The binder, an antibody Fv, covers a stretch of β-strands and adjoining loops on ferrous iron transport protein A from Actinomycetes. On this surface, a small hydrophobic patch is bordered by arginines and acidic side chains.

Target sequence: MTHPVDLIRAVPLGTRMTVRRRIPGGFSDALGELIARSDDDCTVETRRGPVTIPLSEVSAAKQVPPPPPRRAPRRPPA

Starting design: VH: QVQLVQSGAEVKKPGASVKVSCKAFGYTFTDGFMHWVRQAPGQGLEWVGWIIPRSGQTRYAQKFQGRVTMTRDTSISTAYMELSRLRSDDTAVYYCARMPISPTYSDYSYWGQGTMVTVSS VL: DIQMTQSPSSVSASVGDRVTIACQASQSISSILNWYQQRPGKAPQLLIYKASSLASGVPSRFSGSGSGTDFTLTINSLQPEDFATYYCQQYDWEPFTFGGGTKLEIK

The two are predicted to dock like this:
Amino acid sequence: MTHPVDLIRAVPLGTRMTVRRRIPGGFSDALGELIARSDDDCTVETRRGPVTIPLSEVSAAKQVPPPPPRRAPRRPPA
Amino acid sequence: QVQLVQSGAEVKKPGASVKVSCKAFGYTFTDGFMHWVRQAPGQGLEWVGWIIPRSGQTRYAQKFQGRVTMTRDTSISTAYMELSRLRSDDTAVYYCARMPISPTYSDYSYWGQGTMVTVSS
Amino acid sequence: DIQMTQSPSSVSASVGDRVTIACQASQSISSILNWYQQRPGKAPQLLIYKASSLASGVPSRFSGSGSGTDFTLTINSLQPEDFATYYCQQYDWEPFTFGGGTKLEIK
């Protein structure tokens, strides 16, 4: 039996993942690289910054493929 | 260019508190983690904890839990570490640092110059 | 906690030598390991991240290898500026832990 928390503990740090957390009224997904973990939490680097998720609240997790390569940006950095 | 500039050396008595500041220049302060690492004289490096400047969320090494508080002020791009109930074995240089955390930031490593905290009776 | 054991604790070598420093983790950390150089009185500087990737601006005479529990930092053709203490550091699991350091002395 593979629990989603077992996957988070097993993959190499830097693995691109979706981690689903239970929230009131439903679920919330964090998509990005696994950048930190402890016995109690994991942290995913999303496009909106790092998000730390208590492992007790994780309902699903999976590895995802890396995003396609990007061309150099055309707009100035903000 | 990226720079982390820390507050000056401190001399404290046992039982006191110290608050070290770390001002960031040359990058988006709210990206990633800010780590704190200490080094006792003649000794190796010891991780104290991190803060996520965007959210203010923190994580501390267990030995510091209950004595350390990490905060930040994003309006001035500054992180803080406060250590309370100081003991002589807290004497160390305290560094703020960015360390590699993901493929996007894999080669980021920027350390402050260090803040010597001396605890003596 | 994951303990990081470095060997040797110190080494003396001549300019031009090849130096190898070992680091062993108490459990697998995949390749989630940094190497740092610290010169006397200075903050540590990153040399290698993810066990084998050279940090920006670091000379190619530095290289890292290994995965799992056993890791190696190699300095080919040692230069006088390489006099420093070297630390490995795992960041796979909190608390992040450092090796005890290897002091490199140039003869």

All structures and changes in binding described here are computed predictions rather than experimental observations. Numbering runs sequentially along each chain and follows no antibody scheme. Binder residues are marked VH or VL, and unmarked residues belong to the target. Each mutant is compared with the parent, the best design up to that point.

In the starting design, CDR-L3 lies against R37 and S38, while VH F33 and CDR-H3 surround I35. The first mutant, VL W93Y, replaces a CDR-L3 tryptophan that rests against R9, R37 and S38. It is predicted to bind worse. The model cannot place this mutant reliably, so its contacts are unknown, but the smaller ring may cover the two arginines less well than the indole does.

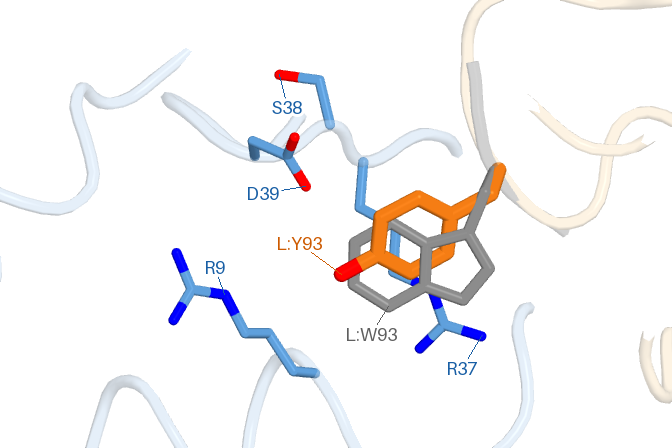
VL W93Y beside R9, R37, S38 and D39, with the old side chain in gray, the new one in orange and target residues in blue. Each close-up shows one of several predicted models, with close polar atoms joined by dashes; the text follows the consensus of the predictions, so the two can differ.

VL D92S+W93F changes the same tryptophan together with the neighboring aspartate, which holds R37 through a salt bridge and a backbone hydrogen bond. The pair is disfavored by the calculation, and no dependable structure results. The lost charge, the smaller ring or both could be responsible.

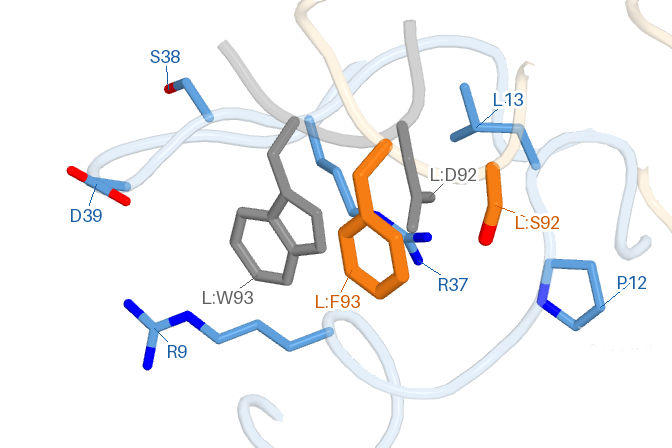
VL D92S+W93F with R9, L13, R37, S38 and nearby target residues.

VH R59G removes a CDR-H2 side chain that hydrogen-bonds to S38 and forms a salt bridge with D41. Predicted binding is about the same, and the parent is kept. The glycine makes no lasting contact, while VH Q57 gains a hydrogen bond to the backbone of T52. That bond may compensate, or the salt bridge may be worth little, as is common for ion pairs exposed to water.

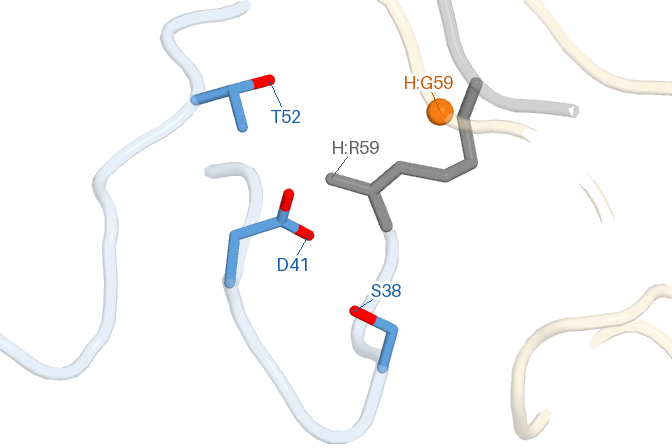
VH R59G near S38, D41 and T52.

VL E94P alters a CDR-L3 glutamate that contacts R37 and S38 and shares a main-chain hydrogen bond with R37. This substitution is predicted to diminish binding, and the arrangement of the complex becomes uncertain. Proline has no amide hydrogen and restricts the backbone, so it probably disrupts the pairing with R37.

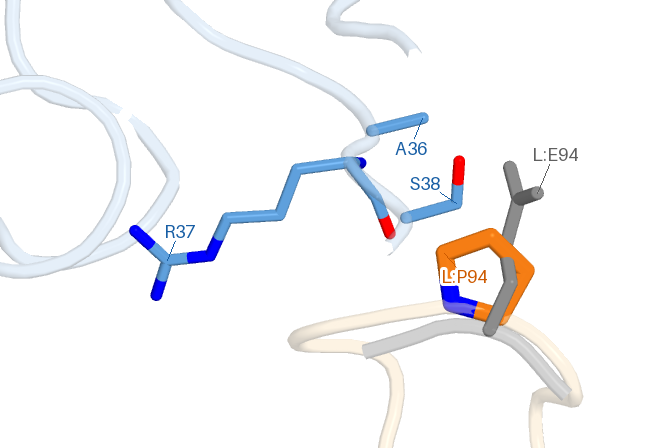
VL E94P, overlaid on the parent's pose, with A36, R37 and S38.

VH G32M+VL D92E enlarges a CDR-H1 glycine that only grazes P50 and lengthens the aspartate paired with R37. By the model, this mutant is far less likely to bind. There is no trustworthy structure from which to assign the loss. Methionine might crowd CDR-H1, and glutamate might misplace the negative charge even while preserving it.

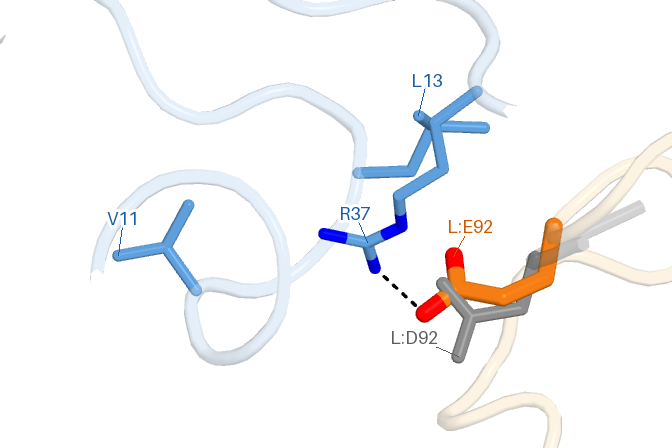
VL D92E alongside V11, L13 and R37.

VL W93F+E94V changes both the tryptophan that reaches R9, R37 and S38 and the glutamate whose backbone pairs with R37. The calculation favors this mutant, which becomes the parent. VL F93 contacts R37, S38 and D39, and VL V94 keeps the main-chain bond and the contacts of the glutamate. Elsewhere, VH W50 meets A36, VH Q57 bonds to the T52 backbone and VH R59 pairs with D40, while VL I32 leaves L13. Removing a negative charge near the acidic D39–D41 loop may help, although this mutant alone cannot separate the two substitutions.

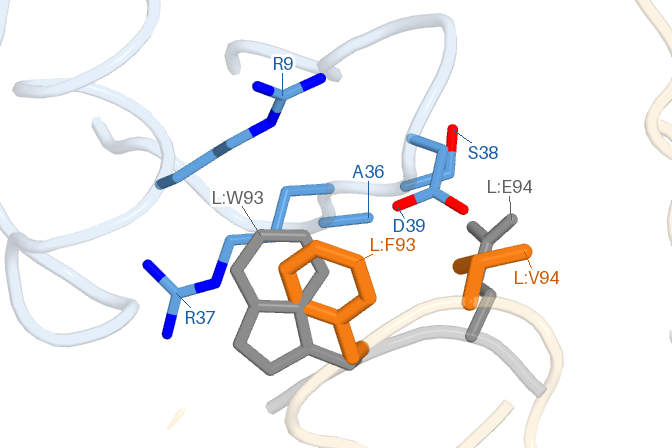
VL W93F+E94V with R9, A36, R37, S38 and D39.

VH R98G replaces an arginine at the base of CDR-H3 that has no persistent contact with the target. The mutant is predicted to bind far worse and cannot be positioned with confidence. Direct contacts do not explain the loss. An arginine here often braces CDR-H3 in antibodies, so glycine may leave the loop poorly supported.

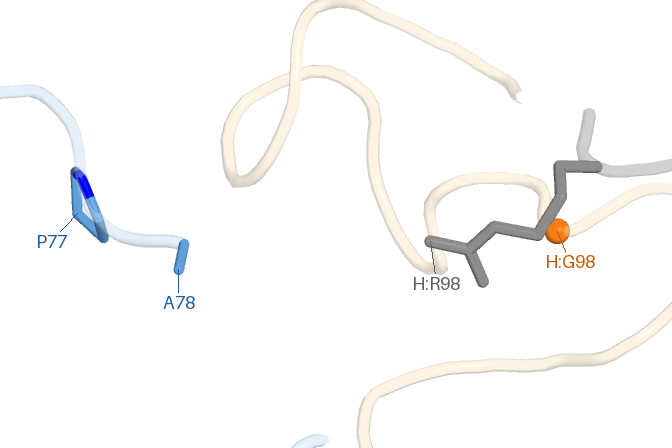
VH R98G shown with P77 and A78.

VL D92R reverses the charge of the aspartate that forms a salt bridge and a backbone hydrogen bond with R37. It is strongly disfavored by the calculation. No reliable complex emerges, but the likely cause is that attraction to R37 gives way to repulsion between two arginines.

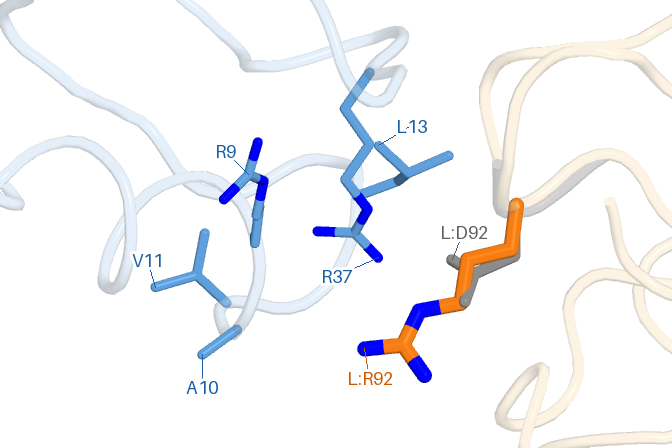
VL D92R, overlaid on the parent's pose, with R9, A10, V11, L13 and R37.

VH T104S removes a methyl group from a CDR-H3 threonine in marginal contact with E33. Predicted binding hardly changes, and the threonine stays. The serine does hydrogen-bond to E33, but this bond may do little more than replace those that both groups would make with water.

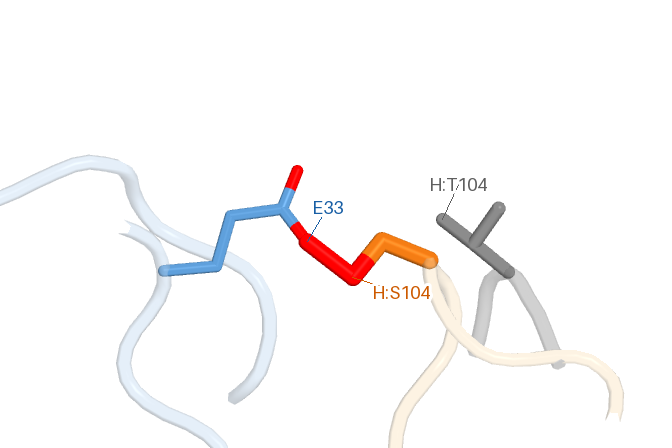
VH T104S next to E33.

VH F33I+R59Q replaces the CDR-H1 ring lying over I35, T43 and P50, along with the arginine that pairs with D40 in this parent. The model rates the mutant about level with the parent, so neither substitution is carried forward. VH I33 retains only P50, VH Q59 contacts and hydrogen-bonds to D41, and VH I101 moves against I35. These gains may offset the lost aromatic packing.

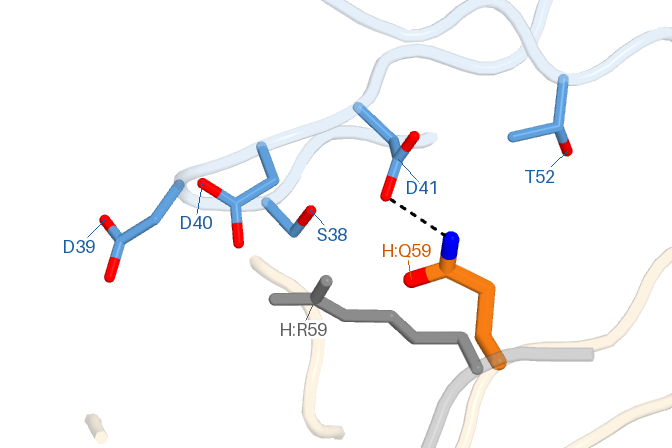
VH R59Q with S38, D39, D40, D41 and T52.

VL F93W returns tryptophan to the position where phenylalanine touches R37, S38 and D39. It is predicted to boost binding and gives the new parent. The indole reaches R9 in place of D39 and keeps R37 and S38, although VL D92 loses its backbone hydrogen bond to R37. A broad, electron-rich ring plausibly suits a site flanked by arginines. This parent differs from the start only by VL E94V, which identifies the valine as the source of the earlier gain.

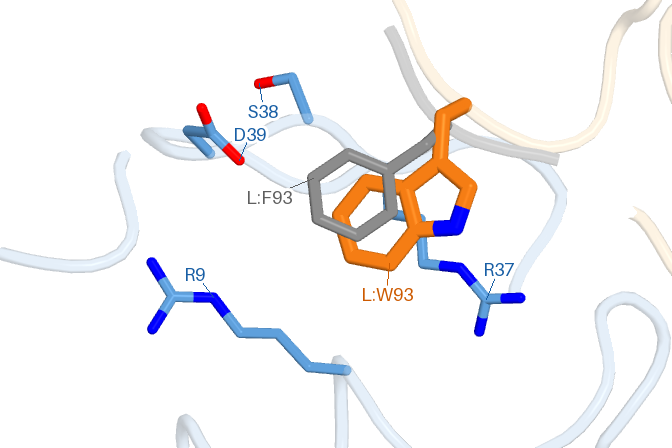
VL F93W beside R9, R37, S38 and D39.

VH R59L puts a hydrophobic side chain in place of the arginine, which here bonds to S38 and forms salt bridges with D40 and D41. The calculation shows no clear preference, and the parent stands. Leucine lies against D41 and T52 without those polar bonds. Together with the glycine and glutamine results, this suggests that the charge contributes little overall.

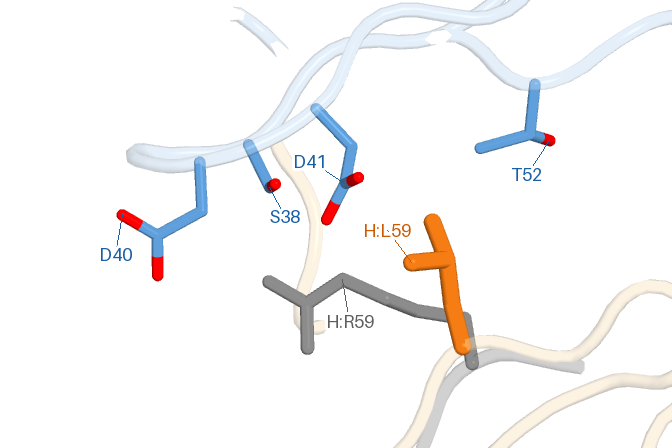
VH R59L near S38, D40, D41 and T52.

VH S102G removes the side chain of a CDR-H3 serine that sits against I35. This mutant is predicted to bind better and becomes the parent. The glycine forms a main-chain hydrogen bond with the backbone of I35, and new contacts join VH I101 to A36, VH P103 to G14 and VH R98 to A78. The small size and flexibility of glycine probably let the loop settle closer to the target strand.

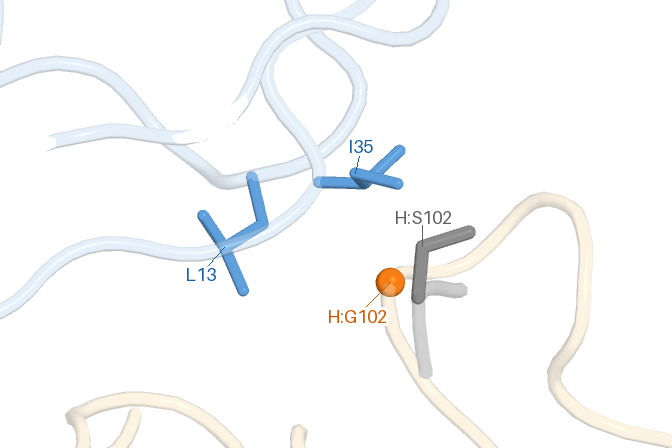
VH S102G with L13 and I35.

VH T104S+VL W93F changes the threonine, now hydrogen-bonded to E33, and the tryptophan covering R9, R37 and S38. By the model, the combination is less likely to bind. The serine only brushes E33, the phenylalanine retains just R37, and VH R98 no longer rests against A78. The earlier comparison of the two rings points to the phenylalanine as the likelier cause.

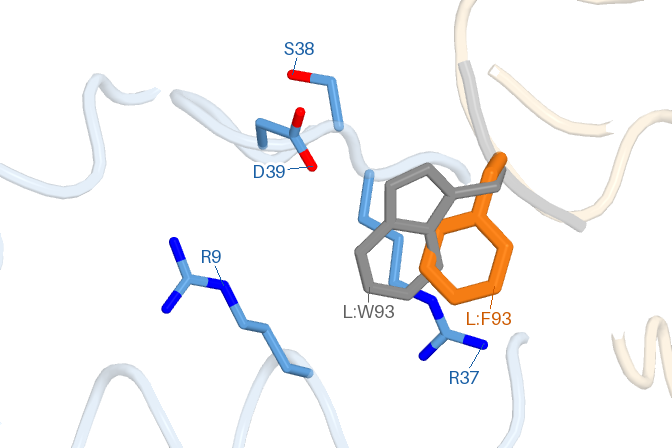
VL W93F beside R9, R37, S38 and D39.

VH R98I+VL D92K replaces the arginine that now touches A78 and bonds to its backbone, as well as the aspartate paired with R37. The pair is predicted to diminish binding sharply. Isoleucine makes no stable target contact, and lysine places a positive charge close to R37. VH Y108 also loses A78, and VL W93 loses R9. Each position has already proved sensitive on its own, so both substitutions may contribute.

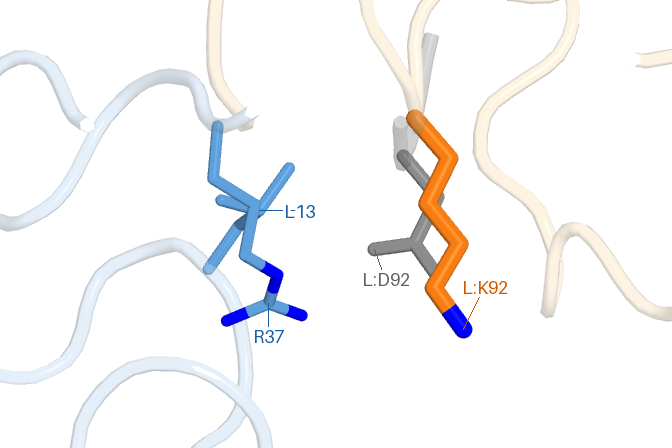
VL D92K near L13 and R37.

VH G102T introduces a branched side chain at the glycine that pairs with the I35 backbone. The calculation disfavors it. The binder shifts, the main-chain bond disappears, and threonine touches L13 instead. VH I101 moves from A36 to I35, VH P103 trades L13 for E33, and VH R98 loses its packing against A78. As with serine, a side chain here appears to obstruct close approach of the loop.

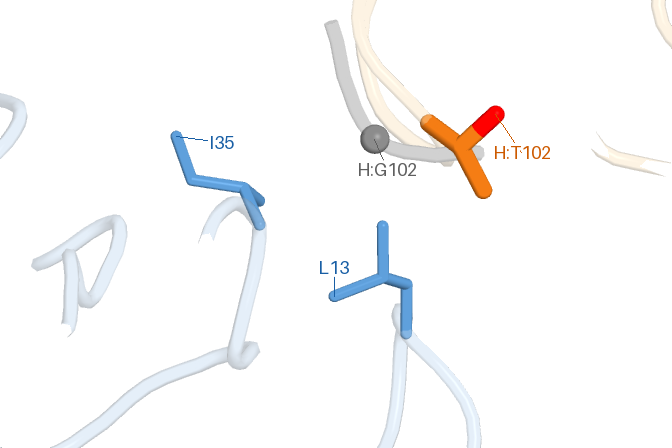
VH G102T with L13 and I35.

VH T104S, made alone in the current parent, replaces the threonine that hydrogen-bonds to E33. Predicted binding is essentially unchanged, and the substitution is not adopted. Serine keeps the bond, although VH R98 and VH Y108 no longer lie against A78. The methyl group thus seems dispensable, which supports VL W93F as the main liability in VH T104S+VL W93F.

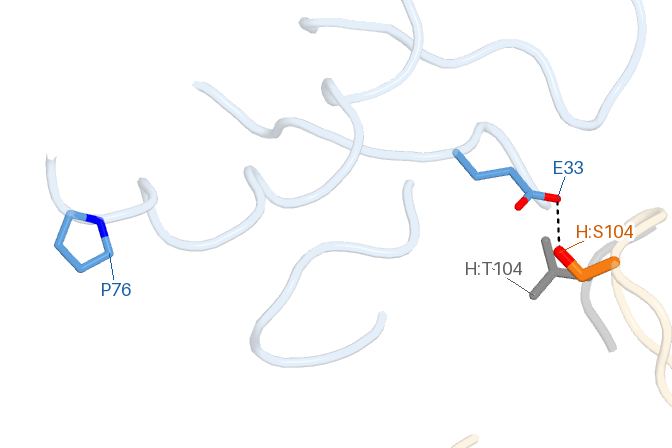
VH T104S with E33 and P76.

The best design of the series is VH S102G+VL E94V, which is predicted to bind far better than the starting design and has a confidently modelled interface.

Final design: VH: QVQLVQSGAEVKKPGASVKVSCKAFGYTFTDGFMHWVRQAPGQGLEWVGWIIPRSGQTRYAQKFQGRVTMTRDTSISTAYMELSRLRSDDTAVYYCARMPIGPTYSDYSYWGQGTMVTVSS VL: DIQMTQSPSSVSASVGDRVTIACQASQSISSILNWYQQRPGKAPQLLIYKASSLASGVPSRFSGSGSGTDFTLTINSLQPEDFATYYCQQYDWVPFTFGGGTKLEIK

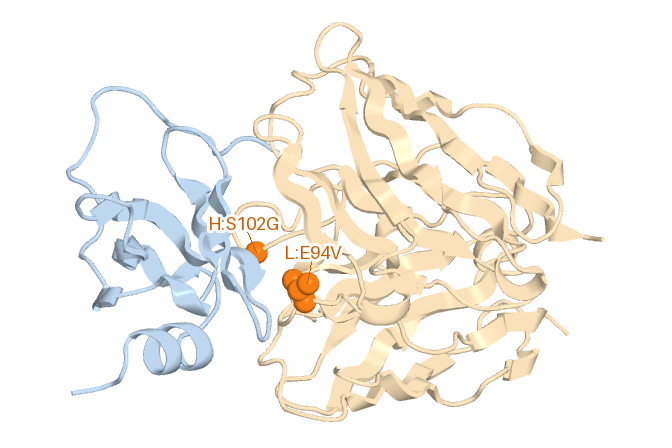
The whole final complex, with the target in pale blue, the binder in pale orange and the side chains that differ from the start as orange spheres.

The predictions favor a binder that pairs its backbone with the target's I35–R37 strand, through VH G102 at I35 and VL V94 at R37. Glycine is preferred to serine or threonine at VH position 102, and valine to glutamate at VL position 94. Around R37, the model favors aspartate at VL position 92 for the salt bridge and tryptophan at VL position 93 to reach across to R9. It also favors keeping VH R98, perhaps as much for support of CDR-H3 as for contact with A78. VH position 59 tolerates varied side chains despite the arginine's salt bridges, and VH position 104 accepts either threonine or serine beside E33. The changes to avoid, by these predictions, are a positive charge at VL position 92, a smaller ring at VL position 93, proline at VL position 94, a side chain at VH position 102 and loss of the arginine at VH position 98.